# Nanobody design review: a Salinimonas DUF3630 family protein

The target is a DUF3630 family protein from Salinimonas.

Target sequence: MQQLTRTAIQQALIRHDEVIVLSLALPETPLKAQQLTQALTKHFALIPGDADWGADRYQVALNTSGNNNELRCILCVEWLCEAIWLEPTGTTTIESLWQALTEEAPHNN

Starting nanobody, numbered sequentially along the chain: DVQLVESGGGLVQPGGSLRLSCAASGDISNAFGVGWYRQAPGKQRELVATIFSEGNTNYADSVKGRFTISRDNAKNTVYLQMNSLRPEDTAVYYCNAKFFRRGGRPKSYWGQGTLVTVSS

Computed backbone of the complex, before any changes:
């Protein structure tokens, strides 16, 4: 069971220029990279695209489901520079990505 | 272009302490992460600690509780305080600064390294 909580992810977010850096431990295996992806998709209601694996990198698009409630970004992990970040794509601005990732989780009353 | 110069390495007995410094020639306040790596003979380089632009830190499990990374932006310097040193901490320690370049691609700059030897 993935142990990475929404709060832990949110506390790790750093807005830096036009990307959001994740100050988390680098996933050292493909399984750990998939677990990071699953945690992000679970906690932020995102749908992952196909993973793109390079020799020193992992990328996967993460987008909201459905029509026009758009949040589009790509999760990037690069082992050469040892970095994890999210990059807005399409019409998503860094501001809208930041706001979506930092808002409190909704609750059903 | 950024140049990084490590200092503070040396020979120390087990249980001892050392403080490594990484002085930068360019402004590292815009680096999204600055960190320390180490490489023992015959082994791959491994992450020791990273401090990110907002002050968040990550540590390798093998050094948690013993090592502390910190940053002084006014001095353009990053430090690694190493306590309770063990023989397995023997390695060349390298400073690394990470930036995003145009196009969103990360780039790292590396120092030349400073040797830490922990031996009786």
């Amino acid at each position: 069971m993935q142990q990475l909580t929404r709060t832990a992810i949110q506390q790790a977010l750093i807005r830096h220029d036009e990307v959001i850096v994740l100050s988390l431990a680098l996933p050292e295996t493909p399984l750990k990279a998939q677990q990071l992806t699953q945690a992000l998709t679970k906690h932020f209601a995102l749908i992952p695209g196909d993973a793109d694996w390079g020799a020193d990198r992992y990328q996967v698009a993460l987008n909201t489901s459905g029509n026009n409630n758009e949040l589009r970004c790509i999760l990037c992990v690069e082992w050469l520079c040892e970095a994890i970040w999210l990059e807005p794509t399409g019409t998503t601005t860094i501001e809208s990505l930041w706001q979506a990732l930092t808002e409190e989780a909704p609750h059903n009353n | 272009d950024v140049q990084l110069v490590e200092s503070g390495g040396g020979l120390v007995q087990p249980g001892g302490s050392l403080r490594l410094s990484c002085a930068a020639s360019g402004d590292i306040s815009n680096a999204f992460g600055v960190g320390w790596y180490r490489q023992a003979p015959g082994k791959q380089r491994e992450l020791v600690a990273t401090i990110f632009s907002e002050g968040n830190t990550n540590y390798a499990d093998s050094v948690k509780g013993r090592f502390t990374i910190s940053r002084d932006n006014a001095k353009n310097t990053v430090y690694l305080q190493m306590n309770s040193l063990r023989p397995e901490d023997t390695a060349v320690y390298y400073c690394n600064a990470k930036f995003f370049r145009r196009g969103g691609r990360p780039k790292s700059y590396w120092g030349q390294g400073t040797l830490v030897t922990v031996s009786s």

Every structure and outcome here is a computed prediction, and none rests on a binding measurement.

## Candidate 1: p.Glu54Asn/p.Ser108Gln

The binder's Glu54, in CDR2, rests against target Ile14, while Ser108, in CDR3, grazes target Cys81. With both mutated, predicted binding is much stronger, and this becomes the parent sequence. Asn54 keeps the Ile14 contact and hydrogen-bonds to target Ser23 and the Gln11 backbone. Gln108 lies against Cys81 and bonds to the target's Leu80 backbone. Both amides seem to find good partners, but their contributions cannot be separated.

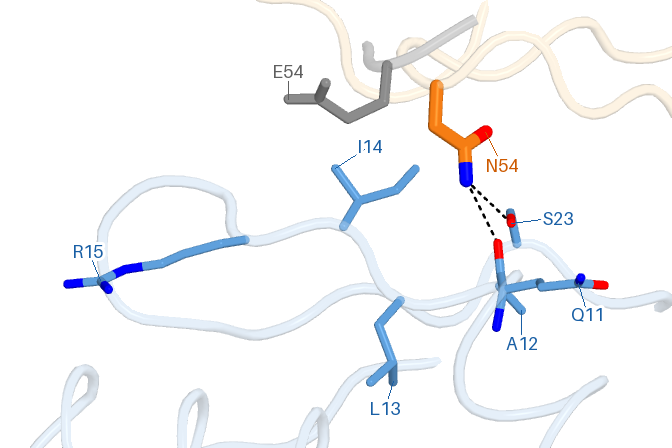
The p.Glu54Asn site, with the old side chain in gray, the new one in orange and target residues, including Gln11, Ile14 and Ser23, in blue. The close-ups each come from a single predicted structure, whose polar contacts are dashed; the text goes by what most predictions agree on, which may be fewer bonds.

## Candidate 2: p.Ala31Val

Ala31, in the binder's CDR1, has no steady target contact. Predicted affinity is essentially unchanged, so the parent sequence stays. Val31 makes no lasting contact either, which probably explains the indifference.

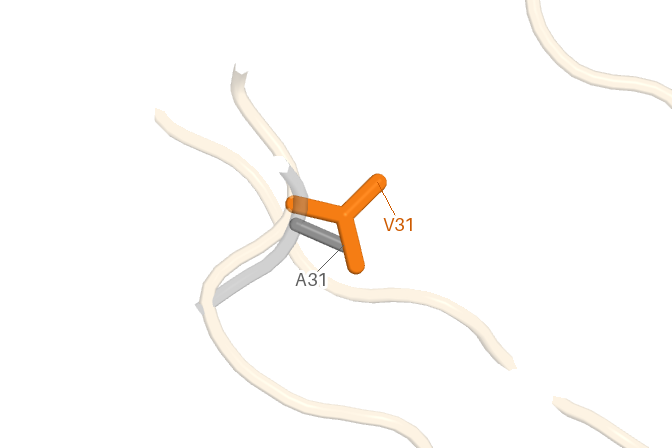
The p.Ala31Val site, with no target residue near enough to draw.

## Candidate 3: p.Ser53His

The binder's Ser53, in CDR2, only brushes target Ile14. This candidate is a poorer predicted binder and is set aside. His53 reaches target His16, but binder Asn54 loses its hydrogen bonds to Gln11 and Ser23, suggesting that the ring shifts the loop.

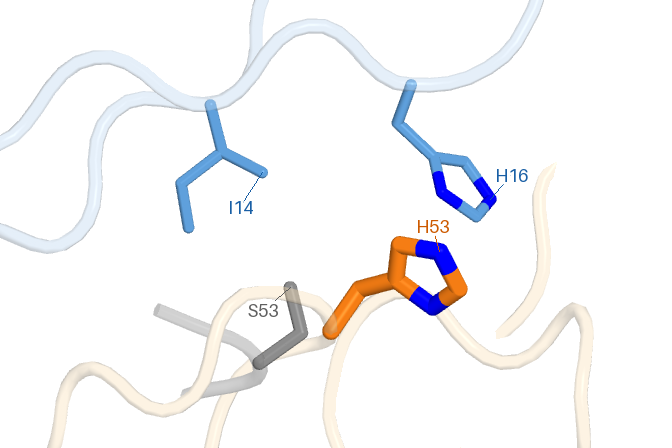
The p.Ser53His site beside target Ile14 and His16.

## Candidate 4: p.Asn58Leu/p.Lys98Phe

In the parent sequence, CDR2's Asn58 touches target Ala25, and CDR3's Lys98 lies along target Cys81 and Glu82. Predicted affinity decreases sharply, and the pair is dropped. No reliable binding pose emerges, so contacts cannot explain the result. Removing a positive charge beside the acidic Glu82 is one possible cause.

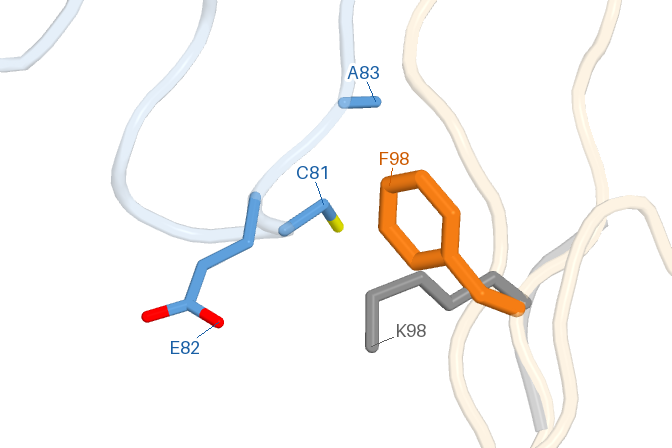
The p.Lys98Phe site, with the variant laid onto the earlier pose near target Cys81, Glu82 and Ala83.

## Candidate 5: p.Phe52Tyr/p.Pro106Val

The binder's Phe52, in CDR2, covers target Ile14 and Ser23; Pro106, in CDR3, nestles against target Cys81, Ala83 and Trp85. Predicted binding is weaker, and neither mutation is kept. Tyr52 preserves the old contacts, whereas Val106 retains only Cys81. Losing proline's fit is the likelier cause, though the added hydroxyl could contribute.

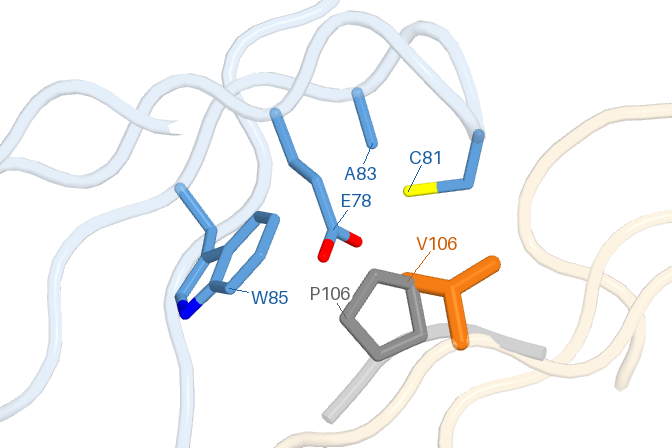
The p.Pro106Val site with target Glu78, Cys81, Ala83 and Trp85.

## Candidate 6: p.Asn30Thr

Binder Asn30, in CDR1, forms a backbone hydrogen bond with target His16. Predicted binding is about the same, and the parent sequence is retained. Thr30 only skims His16, so that bond appears to matter little.

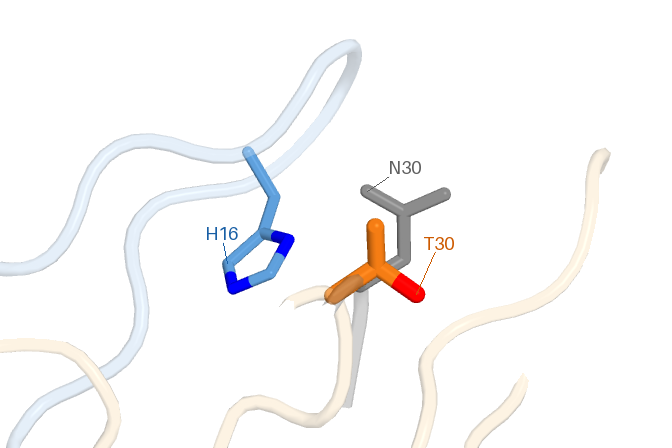
The p.Asn30Thr site next to target His16.

## Candidate 7: p.Gln108Trp

The binder's Gln108 bonds to the backbone of target Leu80 and sits against Cys81. With tryptophan there, predicted affinity is far lower, and the mutation is discarded. Trp108 touches both residues but loses the hydrogen bond, which added bulk apparently cannot replace.

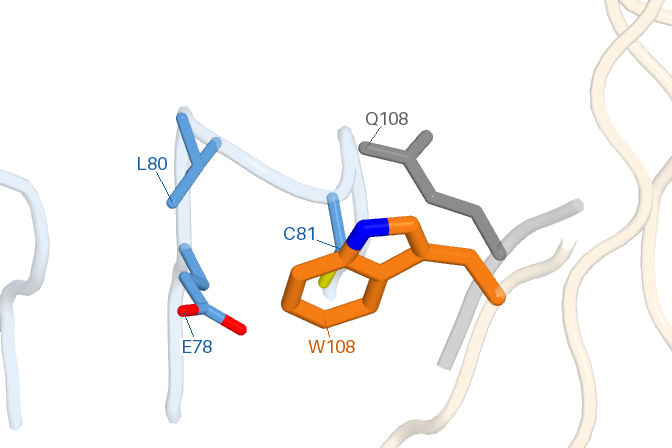
The p.Gln108Trp site with target Glu78, Leu80 and Cys81.

## Candidate 8: p.Phe100Leu

Phe100, in the binder's CDR3, spans target His16, Val19, Val21 and Trp85. Predicted affinity increases, making this the new parent sequence. Leu100 keeps Val19 and Trp85 and forms a backbone hydrogen bond with His16. Binder Arg102 now lies against target Glu18, Val19 and Glu87, although Asn54 loses its bond to target Ser23. The smaller hydrophobic side chain may let CDR3 settle closer.

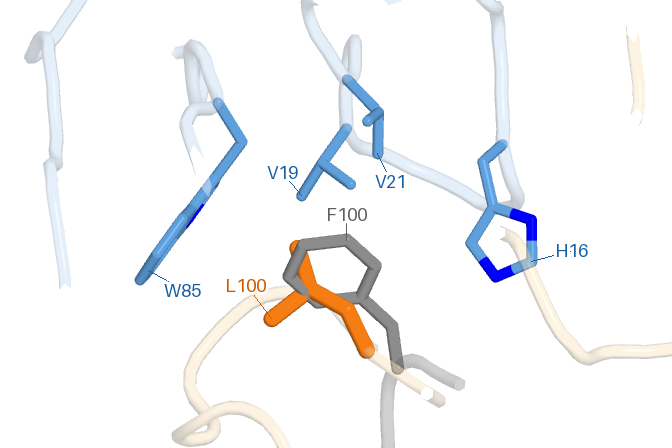
The p.Phe100Leu site among target His16, Val19, Val21 and Trp85.

## Candidate 9: p.Phe52Trp/p.Leu100Met

Binder Phe52 contacts target Ile14 and Ser23, while Leu100 meets Val19 and Trp85 and bonds to His16 through its backbone. The result is a poorer predicted binder, which is not carried forward. Both replacements keep the same neighbors, but the His16 bond goes, as does binder Arg102's salt bridge to target Glu18. Either mutation may have disturbed the seating of CDR3.

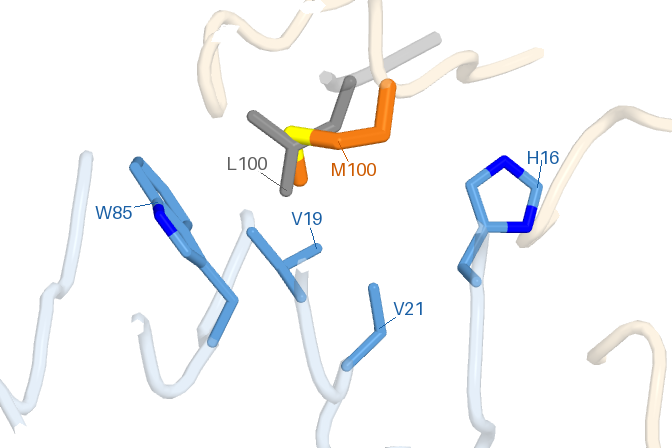
The p.Leu100Met site with target His16, Val19, Val21 and Trp85.

## Candidate 10: p.Asn58Leu

In the current parent sequence, Asn58 makes only glancing contact with target Ser23, Leu24 and Ala25. Predicted affinity is higher with leucine, and this candidate becomes the parent sequence. Leu58 settles on Leu24 and Ala25, plausibly a better match for their nonpolar side chains. That points to p.Lys98Phe as the problem in candidate 4, although the background also differs at position 100.

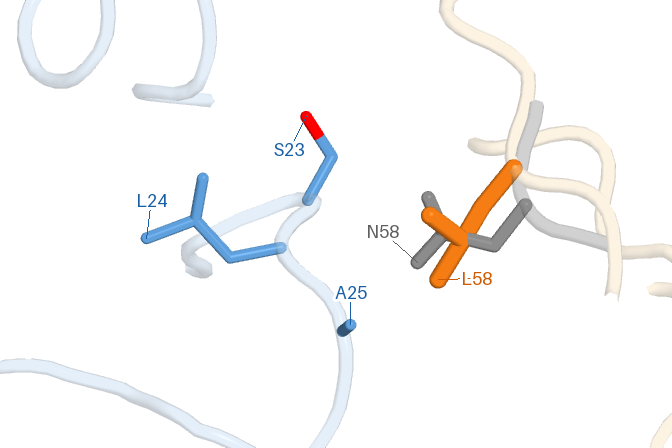
The p.Asn58Leu site beside target Ser23, Leu24 and Ala25.

## Candidate 11: p.Phe32Trp/p.Leu100Phe

The binder's Phe32, in CDR1, lies on target His16, Val21 and Ala83, and Leu100 on Val19 and Trp85. Predicted affinity decreases, so the parent sequence stands. Trp32 keeps the same partners and Phe100 regains His16 and Val21, but binder Arg102 no longer rests on target Glu18. This fits the preference for leucine in candidate 8, leaving the effect of Trp32 unresolved.

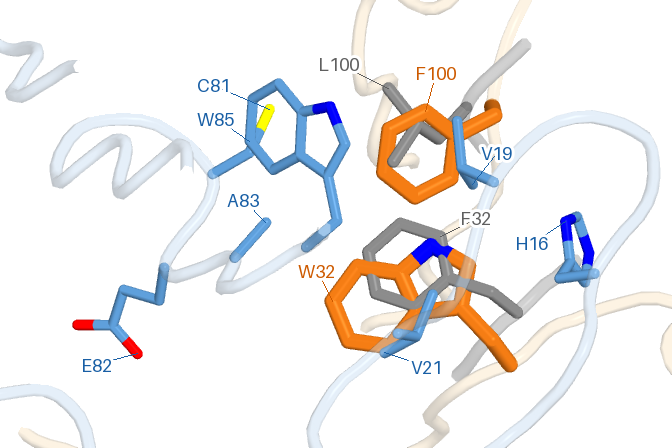
The p.Phe32Trp/p.Leu100Phe sites with target His16, Val19, Val21, Ala83 and Trp85.

## Candidate 12: p.Ala31Leu/p.Pro106Ser

Binder Ala31 grazes target His16, while Pro106 fits against target Glu78, Cys81, Ala83 and Trp85. Predicted binding is much weaker, and both mutations are dropped. Leu31 remains peripheral. Ser106 hydrogen-bonds to Glu78 but leaves Ala83 and Trp85, and binder Phe32 also loses Ala83. The proline mutation is the stronger suspect, since position 31 tolerated valine.

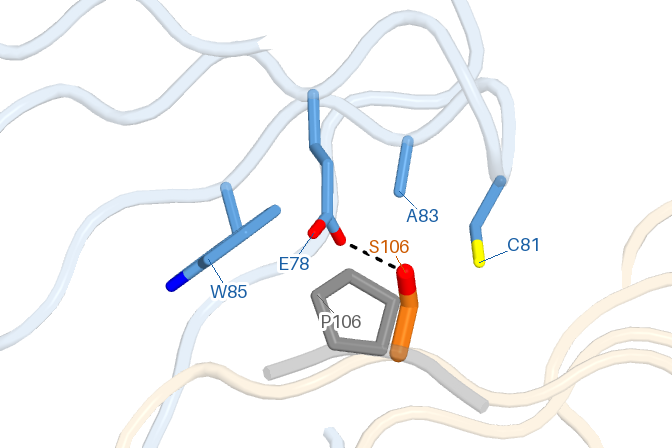
The p.Pro106Ser site near target Glu78, Cys81, Ala83 and Trp85.

## Candidate 13: p.Arg105Asn/p.Pro106Asn

Arg105, in the binder's CDR3, forms a salt bridge with target Glu78 and lies against target Arg57 despite their like charges. Pro106 adjoins it, touching target Glu78, Cys81, Ala83 and Trp85. This is a far poorer predicted binder and goes no further. Asn105 has no steady contact, while Asn106 bonds to Glu78 but gives up Ala83 and Trp85. New hydrogen bonds seem unable to offset the combined loss of charge pairing and nonpolar contact.

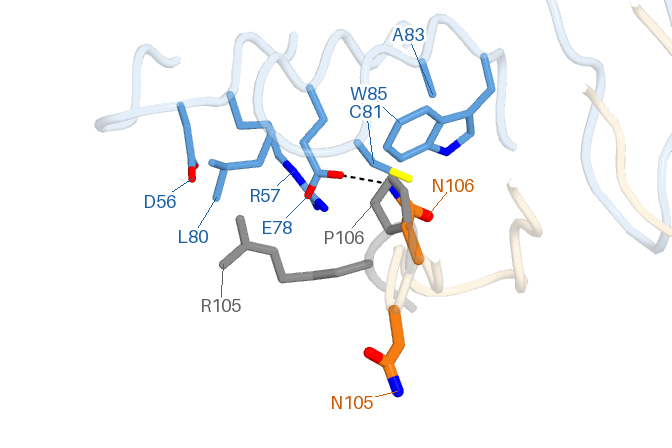
The p.Arg105Asn/p.Pro106Asn sites with target Arg57, Glu78, Cys81, Ala83 and Trp85.

## Candidate 14: p.Phe32Tyr/p.Arg102Met

Binder Phe32 touches target His16, Val21 and Ala83. CDR3's Arg102 stretches over target Glu18, Val19, Glu87 and Pro88, with a salt bridge to Glu18 and a hydrogen bond to the Pro88 backbone. Predicted affinity is much lower, and the pair is left behind. Tyr32 loses Ala83. Met102 covers the same residues as arginine and gains a backbone bond with target Asp17, but lacks both of arginine's polar links. Either loss could matter.

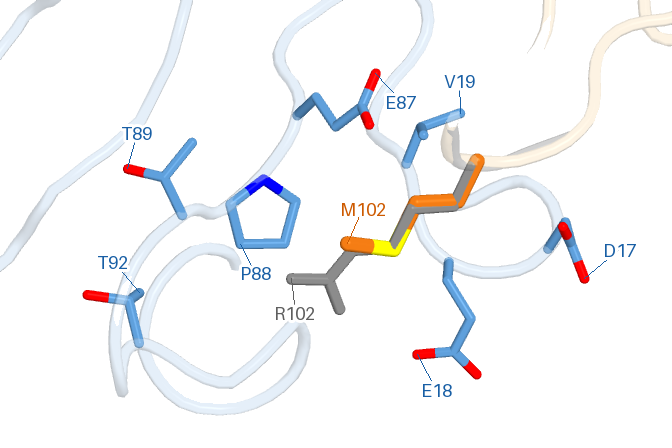
The p.Arg102Met site with target Asp17, Glu18, Val19, Glu87 and Pro88.

## Candidate 15: p.Arg102Pro

This mutation alone replaces the binder arginine that links target Glu18 and Pro88. Predicted binding is weaker, so Arg102 stays. Pro102 merely brushes target Asp17, and binder Gly103 loses its backbone bond with target Glu87. Proline lacks arginine's reach and charge, and may also reshape the loop.

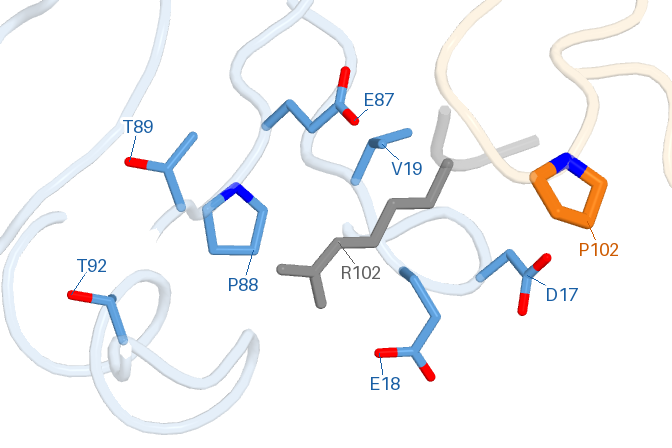
The p.Arg102Pro site near target Asp17, Glu18, Val19, Glu87 and Pro88.

## Candidate 16: p.Arg102Asp

Here the charge is reversed where binder Arg102 meets target Glu18, Val19, Glu87 and Pro88. Predicted affinity decreases, and the parent sequence is kept. Asp102 has no steady contact, binder Leu100 leaves Val19, and the Gly103 bond to Glu87 disappears. A short acidic side chain probably suits these glutamates poorly.

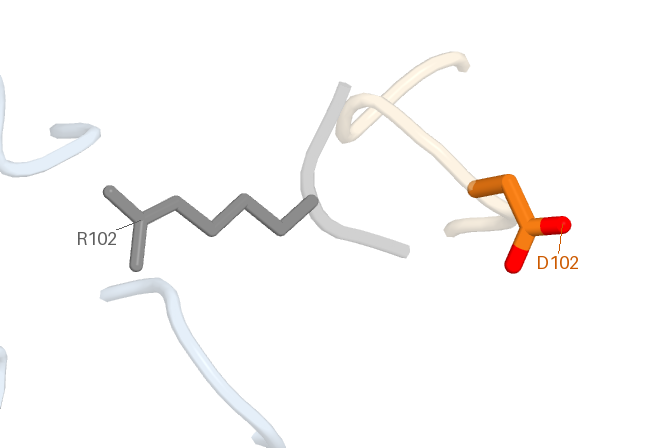
The p.Arg102Asp site, with the old binder laid onto the new pose and no target residue near enough to draw.

## Candidate 17: p.Leu100Tyr/p.Arg101Asn

The binder's Leu100 rests on target Val19 and Trp85, and its CDR3 neighbor Arg101 skims target Asp17 and Val19. Predicted binding is far weaker, and neither mutation is adopted. Tyr100 touches Asp17 and Val19 but loses Trp85, while Asn101 makes no lasting contact. The ring may fit badly, though removing a positive charge near Asp17 could also hurt.

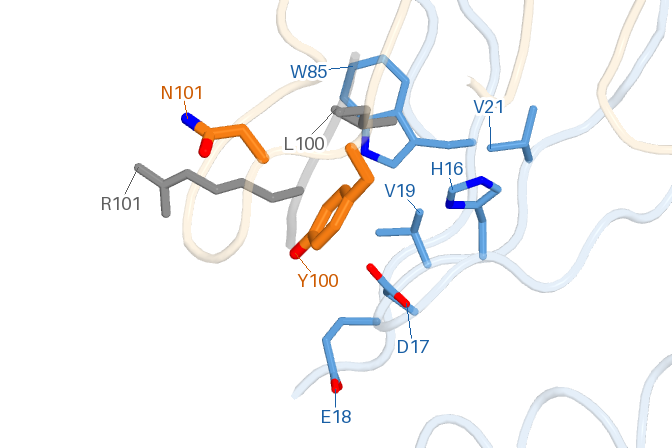
The p.Leu100Tyr/p.Arg101Asn sites with target Asp17, Val19 and Trp85.

## The final design

Candidate 10 is the best overall, carrying p.Glu54Asn/p.Asn58Leu/p.Phe100Leu/p.Ser108Gln. Its predicted affinity is far higher than the starting nanobody's, and its interface is modelled with confidence.

Final sequence: DVQLVESGGGLVQPGGSLRLSCAASGDISNAFGVGWYRQAPGKQRELVATIFSNGNTLYADSVKGRFTISRDNAKNTVYLQMNSLRPEDTAVYYCNAKFLRRGGRPKQYWGQGTLVTVSS

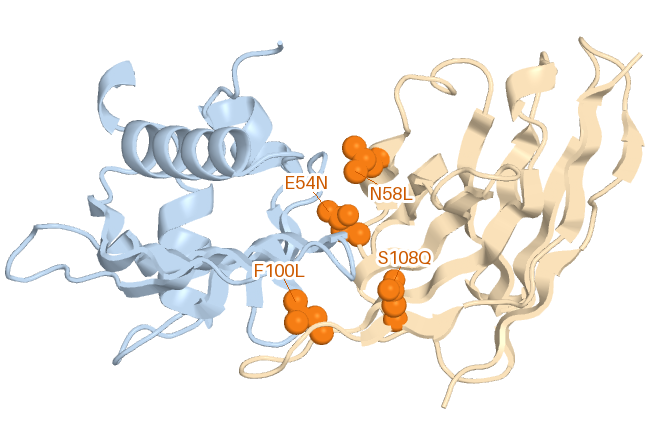
The final complex, with the target in pale blue, the binder in pale orange and side chains that differ from the start as orange spheres.

## What this target wants

The predictions favor leucine at binder position 58, against target Leu24 and Ala25, and at 100, against target Val19 and Trp85. Binder Phe32, Phe52 and Pro106 supply further nonpolar contact, around target Val21, Ile14 and Trp85 respectively. Every candidate replacing one of these three has weaker predicted binding, though always alongside a second mutation.

Positive charge appears to suit the target's acidic residues. The evidence is clearest for binder Arg102 at target Glu18, and less direct for Arg105 at Glu78 and Lys98 near Glu82. The amides Asn54 and Gln108 are favored as a pair, with Gln108 keeping its bond to the target's Leu80 backbone. Binder Tyr37 and Asn56 also hydrogen-bond to the target, at Glu82 and at Gln11 and Ser23, but remain untested.

Binder positions 30 and 31 tolerate modest changes without predicted gain. The predictions argue against bulky rings at 53, 100 and 108, and probably 98, against removing or reversing the charge at 102, and against trading the fit of Pro106 for a hydrogen bond.